Target, a DSBA-like thioredoxin domain-containing protein from Burkholderiales: MTIEAFFDFVCPWCLIGKRNLQAAASRLAEARPDVSLKLLWRSHQLLPDTPVGGFDYQAFYLARLGSLDAIARRRAQVRQAGSAAGVNFNFERIALLPNTAAAHDLVAYAAGHGDEVQVAALIERLFCAYFMDGEDIGDFSVLERLGLDSGLDRQGLAEHLEASPGRHGGSVRQLPPAGYAISGVPCFVFNGTQALSGAHPPDTIFEAMLRSVRG

Starting binder, a nanobody (VHH): QVQLVESGGGLVQAGGSLRLSCAASESTVSINAMGWFRQAPGPEREFVATILIRLGSTYYRNSVKGRFTISRDNAKNTVYLQMNNMKPEDTAVYYCAAIRFGDKGSESFIMYWGQGTQVTVSS

Predicted complex (target, then binder):
């Protein structure tokens, strides 16, 4: 069974969805050890016009949401959902809204040069660096450190980062299977045929996995 | 289409002042934020300052706080950057930028860029 997970790093629901997907995958491995599961991580950059070097985080969300109270309400909602998934967001530590193109390029590099465990670990490290530590994941020194911490080869990683198209910004959105339109993230596409949009609870994702196995 | 025209760049001695202006081709009512970015020799434009058009709130890169002031004149569809106590590291091409968000509930936005104005700070 193949699941394509569409995501962006600036989306807190994508981190929640990733944690819930992993919980559902663990349940599937226990319930159906005969089923091979392949996770494919698909880039869906939400804010492709973000300048290289980032944008002021508070200014962006104040302009987008209209008030400090609206920001606080959205953060409270996300924190409540995150707590259920074991995620503790530190929004107050975030100074810059990053262009995520280079982070996605790094994930694509890892997918070609590492195993699925290394790729999933790198994605987790990128999310946590941003949402927990408030690091600029558009910064190439940060990306290099996270790549090395995830077990990528130092020389190969340095060469990749030097050549990364994400140094100049741009838009990174991988195409969904034919006949699907991805309207938002996270989105999970099962065997290229069924889509589950949003950060659903692990039980809902697990039931979708079981339906895709039966066929 | 929004067009942005910068003016006020030039040569200044360290410790001096310059004022940049950015005029928008149409009313800023549809623009959510305007601001300034700069590019020294190198690949990146770095954020300098922004002003929220409706709310008037201002935000600055840490290295320019207390030295630079962004302001607006909505009647003239213009934002200004007052740059005081300038340093050689402020030497760059300064770009005016405007941001317009998409429809309510959309994650998308559009950046409009000016052509840039050179600012050079001599020691």
């Amino acid at each position: 069974m193949t699941i394509e997970a569409f995501f962006d790093f600036v989306c807190p629901w994508c981190l929640i969805g990733k944690r819930n997907l992993q919980a559902a995958a663990s349940r599937l491995a226990e319930a159906r050890p005969d089923v091979s599961l392949k996770l494919l991580w698909r880039s869906h950059q939400l804010l492709p016009d973000t300048p290289v070097g980032g944008f002021d985080y508070q200014a962006f969300y104040l302009a987008r949401l209209g008030s400090l109270d609206a920001i606080a309400r959205r953060r409270a909602q996300v924190r409540q959902a995150g707590s259920a998934a074991g995620v503790n967001f530190n929004f107050e530590r975030i100074a810059l809204l990053p262009n995520t193109a280079a982070a996605h390029d790094l994930v694509a590099y890892a997918a070609g040069h590492g195993d699925e465990v290394q790729v999933a670990a790198l994605i987790e490290r990128l999310f946590c660096a941003y949402f927990m530590d408030g690091e600029d994941i558009g910064d190439f020194s940060v990306l290099e450190r996270l790549g090395l911490d995830s077990g990528l080869d130092r020389q190969g990683l340095a060469e990749h980062l030097e050549a990364s198209p994400g140094r100049h910004g741009g838009s990174v959105r991988q195409l969904p299977p034919a006949g699907y339109a991805i309207s938002g993230v996270p989105c999970f596409v099962f065997n290229g045929t069924q889509a589950l949009s949003g950060a659903h609870p692990p039980d809902t994702i697990f039931e979708a996995m079981l339906r895709s196995v039966r066929g | 289409q929004v067009q942005l025209v910068e003016s006020g760049g030039g040569l200044v001695q360290a410790g001096g002042s310059l004022r940049l202006s950015c005029a928008a081709s149409e009313s800023t009512v549809s623009i959510n934020a305007m601001g300034w970015f700069r590019q020294a020799p190198g690949p990146e434009r770095e954020f300098v300052a922004t002003i929220l058009i409706r709310l008037g709130s201002t935000y600055y890169r840490n290295s320019v706080k207390g030295r630079f002031t962004i302001s607006r004149d909505n009647a003239k569809n213009t934002v200004y950057l007052q740059m005081n106590n300038m340093k050689p590291e402020d030497t760059a091409v300064y770009y005016c930028a405007a941001i317009r968000f998409g429809d309510k509930g959309s994650e998308s936005f559009i950046m409009y860029w000016g052509q840039g104005t050179q600012v050079t700070v001599s020691s």

The site on the target comprises a helical stretch from Gln58 to Arg64, the helical residue Arg74, and neighboring loops, chiefly between Leu46 and Asp56. It mixes nonpolar side chains with charged ones. The nanobody meets it with CDR2, CDR3 and part of its framework. Residues are numbered sequentially along each chain, not by an antibody scheme.

All structures and outcomes here are computed: changes in binding reflect a model's assessment of each interface, not a measurement.

## Trial 1: position 52

What happens when the binder's Leu52, in CDR2, changes to Ile? The substitution is predicted to stabilize the complex, and the variant becomes the current lead.

Both side chains rest against Ala59, Leu62 and Ala63 on the target helix, and the binder's Tyr59 now reaches the target's Leu62 as well. Ile is as large and nonpolar as Leu but branches nearer the backbone, which may seat CDR2 more snugly on this patch.

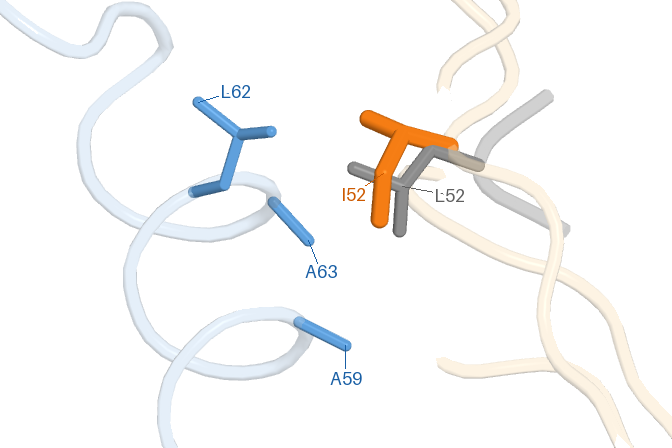
Leu52 to Ile beside the target's Ala59, Leu62 and Ala63, with the old side chain gray, the new one orange and target residues blue. Dashes in these pictures mark polar contacts in a single prediction; the text goes by what most predictions agree on, which may be fewer bonds.

## Trial 2: position 55

Farther along CDR2, how does Leu55 to Val fare? It is computed to be unfavorable, so Leu55 stays.

The binder's Leu55 lies against the target's Leu62, whereas Val only grazes Leu62 and Gly66. Val is one carbon shorter and probably lacks the reach to maintain that hydrophobic contact.

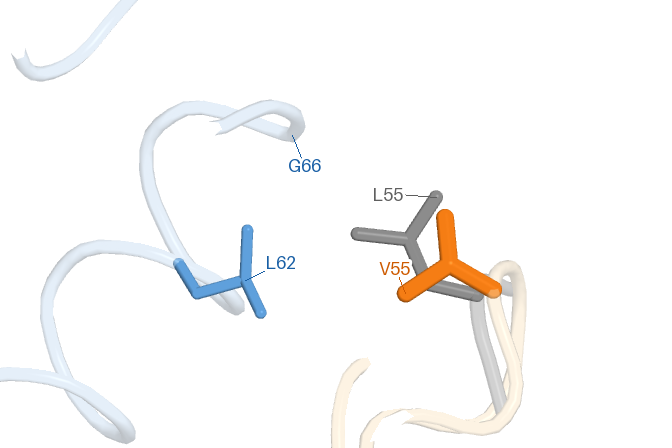
Leu55 to Val, with the target's Leu62 and Gly66.

## Trial 3: position 32

What follows from changing Asn32 to Asp in CDR1? This is predicted to be strongly deleterious, and it is dropped.

Asn32 only brushes the target's Ala63, yet with Asp the model cannot place the binder reliably. So faint a contact does not explain the result. Asp keeps the shape of Asn but adds a charge and loses a hydrogen bond donor, either of which might disturb the loop.

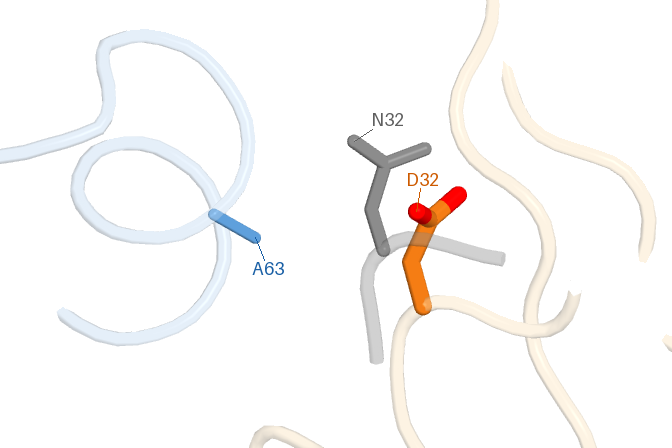
Asn32 to Asp, near the target's Ala63.

## Trial 4: position 107

In CDR3, what is the effect of shortening Glu107 to Asp? The change is computed to be favorable, and Asp107 is carried forward.

Before the substitution, Glu107 forms a salt bridge with the target's Arg74. Asp makes only light contact with the target's Leu46, Leu47 and Arg64, so the contacts do not account for the gain. Perhaps the shorter side chain fits more easily while keeping a negative charge near the arginines.

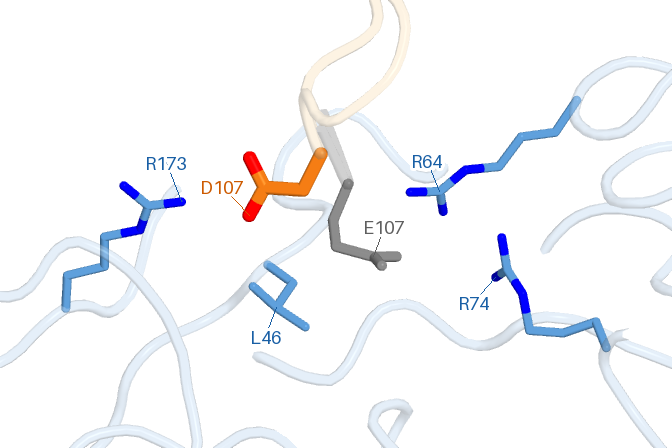
Glu107 to Asp, with the target's Leu46, Arg64, Arg74 and Arg173.

## Trial 5: positions 55 and 109

How does the binder respond to Leu55 to Phe in CDR2 together with Phe109 to Leu in CDR3? The pair is predicted to destabilize the complex severely, and neither substitution is kept.

In the current lead, Leu55 meets the target's Leu62, while Phe109 nestles against the target's Leu47, Asp49 and Phe60. The variant has no dependable docking arrangement. A ring at 55 may be too bulky, or Leu at 109 may cover too little surface, but this trial cannot separate the two.

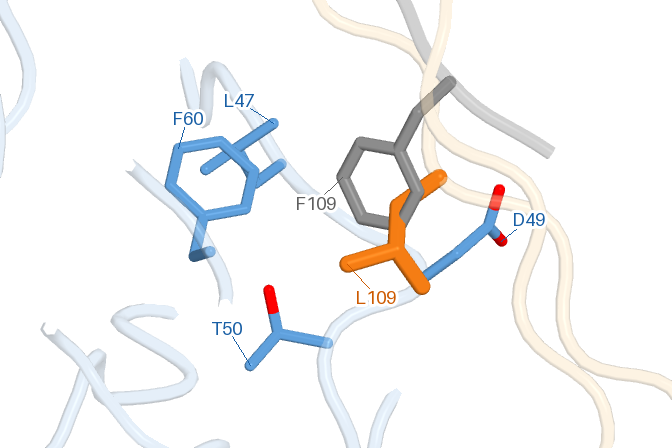
Phe109 to Leu, with the target's Leu47, Asp49, Thr50 and Phe60.

## Trial 6: position 57

What does Ser57 to Asp do in CDR2? It is predicted to be about neutral, and the current lead keeps Ser.

Asp makes fuller contact with the target's Leu62, which Ser only skims. Meanwhile the binder's Glu44 loses the target's Val52, and the binder's Thr50 loses the target's Phe55. These changes may cancel, and a carboxylate presumably gains little from lying against a leucine.

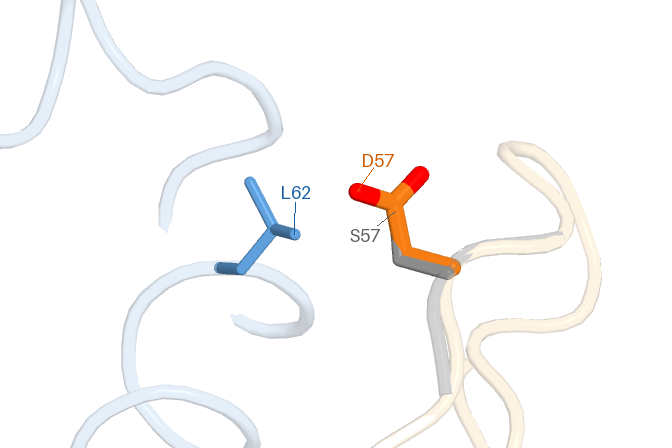
Ser57 to Asp, next to the target's Leu62.

## Trial 7: position 32

Back in CDR1, what comes of Asn32 to His? The substitution is computed to be unfavorable, and Asn remains.

His, like Asn, has only a glancing contact with the target's Ala63, and the binder's Thr50 slips away from the target's Phe55. The predicted cost is smaller than with Asp. Since both replacements do worse, Asn32 may help shape CDR1 even though it offers the target little directly.

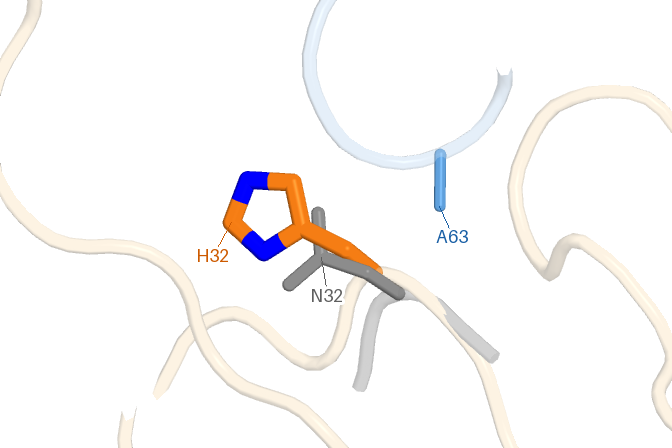
Asn32 to His, near the target's Ala63.

## Trial 8: position 109

Suppose Phe109 changes to Asp in CDR3: what then? The effect is predicted to be highly deleterious, and the current lead stands.

The ring's contacts with the target's Leu47, Asp49 and Phe60 give way to a complex that cannot be modelled with confidence. Losing a large nonpolar surface is a likely cause. Setting a negative charge beside the target's Asp49 could add to the penalty.

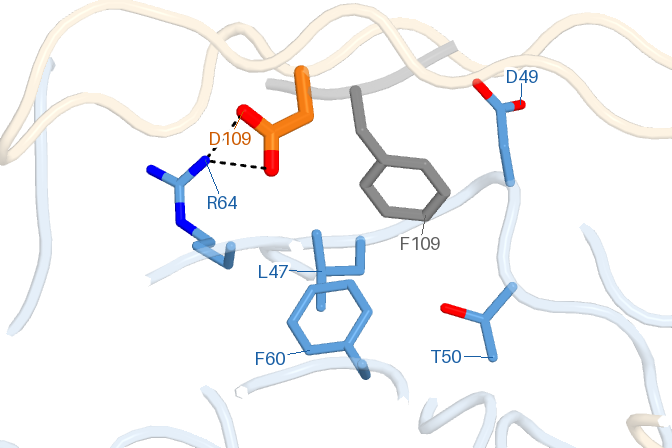
Phe109 to Asp, among the target's Leu47, Asp49, Thr50, Phe60 and Arg64.

## Trial 9: positions 57 and 109

What about combining Ser57 to Gln in CDR2 with Phe109 to Ile in CDR3? Together they are computed to be very unfavorable, and both are discarded.

Ser57 has just a faint contact with the target's Leu62, whereas Phe109 engages Leu47, Asp49 and Phe60 on the target. With both replaced, the binder's position becomes uncertain. Suspicion falls on the lost ring, although the pair alone cannot establish that.

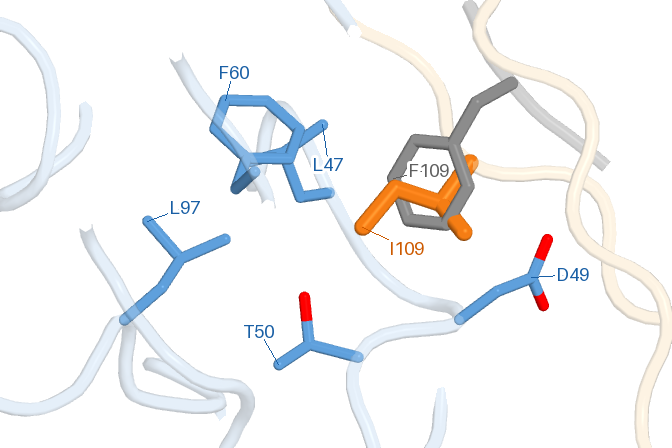
Phe109 to Ile, with the target's Leu47, Asp49, Thr50, Phe60 and Leu97.

## Trial 10: position 109

How does Phe109 to Ile do by itself? It is predicted to destabilize the complex greatly, so Phe109 is retained.

Again no trustworthy arrangement emerges. This substitution is therefore enough to produce a loss like that of the preceding pair, while the effect of Gln57 remains unknown. Ile is hydrophobic, which suggests that the surface formed by the target's Leu47, Asp49 and Phe60 also needs the breadth or flatness of a ring.

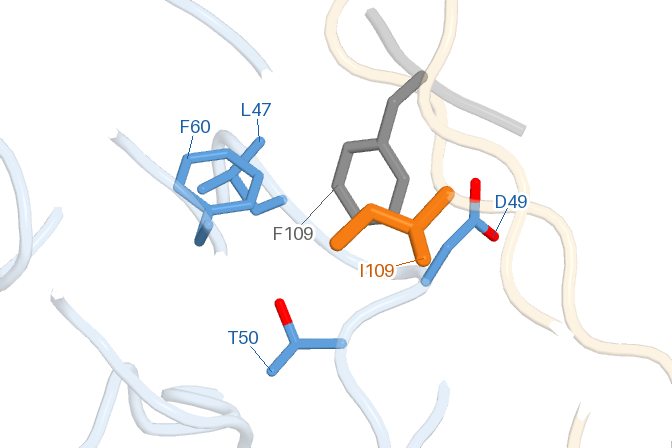
Phe109 to Ile, with the target's Leu47, Asp49, Thr50 and Phe60.

## Trial 11: position 99

Near the start of CDR3, what results from Ile99 to Lys? A strongly deleterious effect is predicted, and Ile stays.

The binder's Ile99 sits against the ring of the target's Phe55. With Lys, the model finds no convincing way to dock the binder. Lys has a long hydrocarbon stem, but its charged tip needs water or a polar partner and is probably costly to bury here.

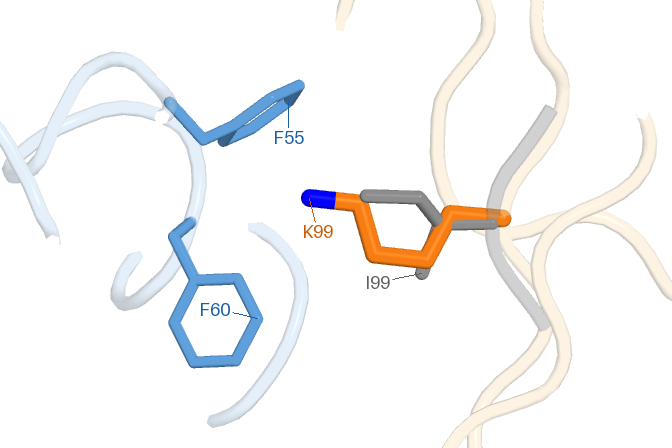
Ile99 to Lys, with the variant laid onto the earlier design's pose and the target's Phe55 and Phe60 drawn.

## Trial 12: position 107

What happens if Asp107 changes to Trp in CDR3? The substitution is computed to be markedly unfavorable, and Asp107 is kept.

Where Asp lightly meets the target's Leu46, Leu47 and Arg64, Trp presses against all three, plus Val10 and Phe60. The binder's Gly105 gains a backbone hydrogen bond to the target's Arg64, and the binder's Thr50 shifts from the target's Phe55 to Ala59. More contact evidently need not mean better predicted binding. The bulky ring may displace CDR3, and it removes a negative charge near the target's Arg64 and Arg74.

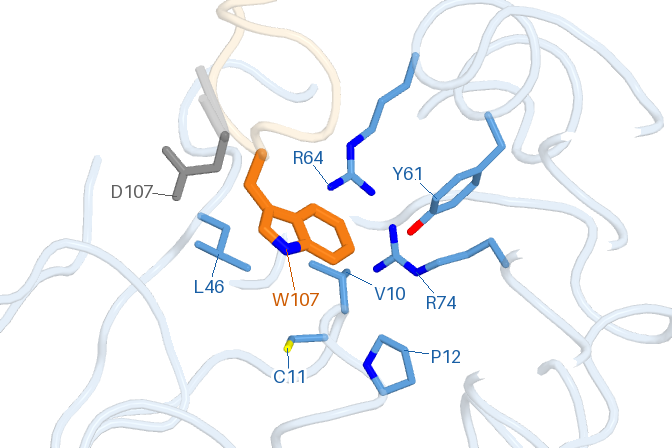
Asp107 to Trp, with target residues including Val10, Leu46, Tyr61, Arg64 and Arg74.

## Trial 13: position 101

Also in CDR3, how does Phe101 to Leu turn out? It is predicted to destabilize the complex sharply and is not adopted.

Phe101 lies across Phe60, Ala63 and Arg64 of the target helix, and the Leu variant cannot be positioned with any assurance. An aromatic ring can pair with another ring and lie along an arginine side chain. The smaller, branched Leu probably does neither job as well.

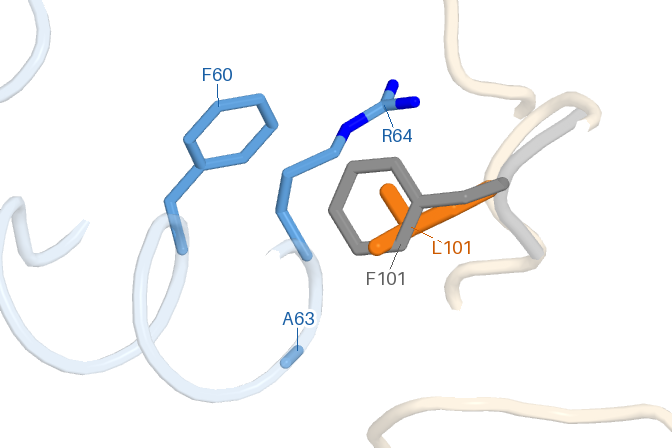
Phe101 to Leu, with the target's Phe60, Ala63 and Arg64.

## Trial 14: position 109

What is the outcome of Phe109 to Ser? This is computed to be highly unfavorable, leaving the current lead unchanged.

The binding arrangement is once more unresolved. Small, polar Ser presumably cannot cover the target's Leu47, Asp49 and Phe60. Charged, polar and aliphatic replacements have now all done badly, which points to the missing ring as the shared cause.

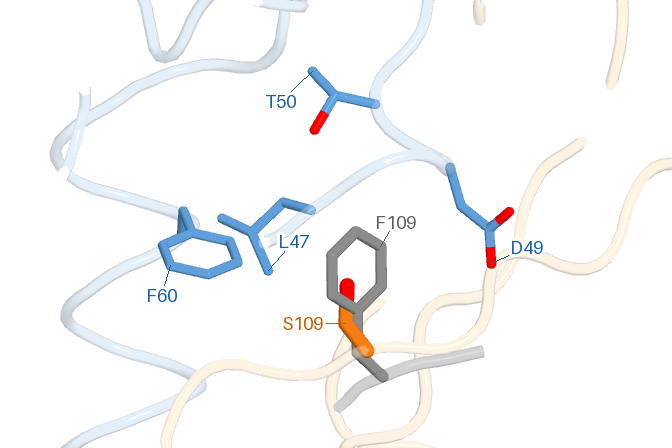
Phe109 to Ser, with the target's Leu47, Asp49, Thr50 and Phe60.

## Trial 15: position 99

What does Ile99 to Asp bring to CDR3? The change is predicted to be severely deleterious, and it is set aside.

As with Lys, the contact with the target's Phe55 gives way to an uncertain complex. Because charges of both signs fare poorly, the likely requirement is a nonpolar side chain beside that ring.

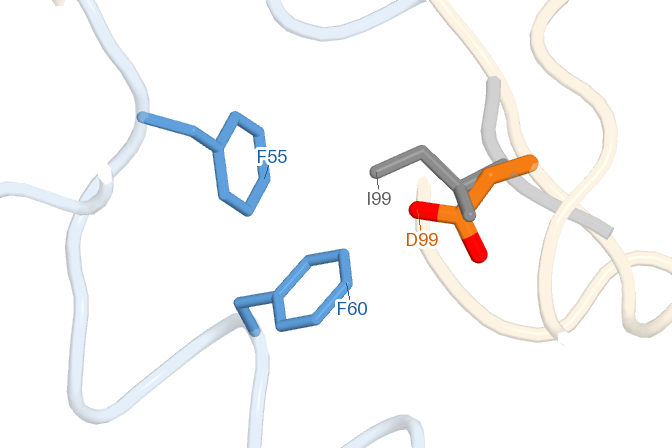
Ile99 to Asp, with the variant laid onto the earlier design's pose and the target's Phe55 and Phe60 drawn.

## Trial 16: position 33

In CDR1, what happens when Ala33 changes to Leu? The substitution is predicted to be beneficial, and the variant takes over as the current lead.

Ala scarcely reaches the target's Ala63, while Leu fits against the target's Phe55, Ala59 and Ala63. The binder's Met111 also gains a backbone hydrogen bond to the target's Asp49, though the binder's Tyr59 loses the target's Leu62. Leu seems to fill a nonpolar gap between the target's loop and helix.

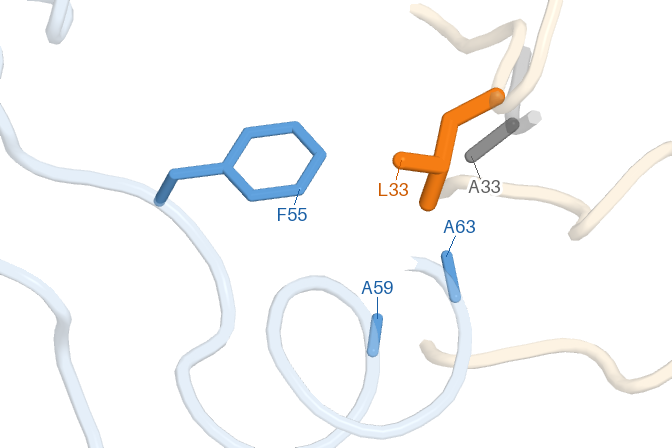
Ala33 to Leu, with the target's Phe55, Ala59 and Ala63.

## Trial 17: positions 102 and 104

How do Gly102 to Leu and Lys104 to Gln work together in CDR3? They are predicted to stabilize the complex, and both are carried forward.

Gly102 just grazes the target's Arg64, and Leu102 has no consistent target contact. Lys104 has none either, but Gln104 forms a hydrogen bond to Arg64 through its backbone. The binder's Asp107 also gains contact with the target's Phe60 and a hydrogen bond to the target's Tyr61. Leu may restrict the loop's flexibility, and Gln removes a positive charge near an arginine, but neither substitution can be credited alone.

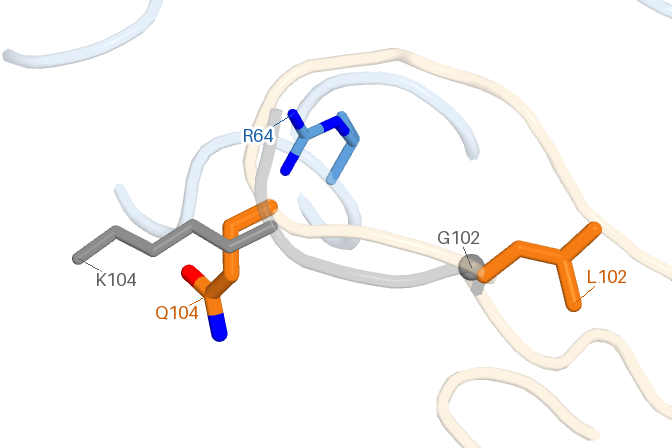
Lys104 to Gln and Gly102 to Leu, with the target's Arg64.

## The resulting design

The best design overall carries Ala33 to Leu, Leu52 to Ile, Gly102 to Leu, Lys104 to Gln and Glu107 to Asp. It is computed to be far more favorable than the start, with a confidently predicted interface.

Final sequence: QVQLVESGGGLVQAGGSLRLSCAASESTVSINLMGWFRQAPGPEREFVATIIIRLGSTYYRNSVKGRFTISRDNAKNTVYLQMNNMKPEDTAVYYCAAIRFLDQGSDSFIMYWGQGTQVTVSS

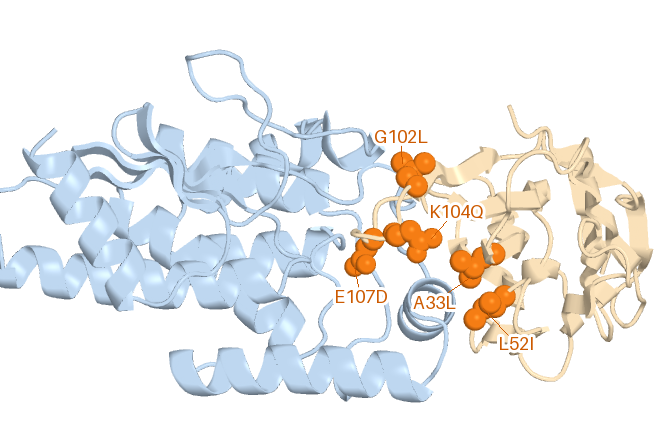
The whole final complex, with the target pale blue, the binder pale orange and side chains that differ from the start as orange spheres.

## What this target wants

The predictions favor a hydrophobic center built on two binder rings: Phe101 against the target's Phe60, Ala63 and Arg64, and Phe109 against its Leu47, Asp49, Thr50 and Phe60. Around the target's Phe55 and helix, they favor aliphatic side chains of sufficient reach at binder positions 33, 52, 55 and 99. The framework's Phe37, Phe47 and Trp113, which are not varied, add contacts with the target's loop.

Beside this center, they favor a short acidic side chain at binder position 107, where Asp in the final model forms salt bridges with the target's Arg64 and Arg74. Arg64 also takes hydrogen bonds from the CDR3 backbone, in a loop that does better with Leu102 and Gln104 together.

They disfavor giving up either CDR3 ring, placing a charge at binder position 99, shortening Leu55 to Val, putting bulky Trp at 107, and exchanging Asn32 for Asp or His.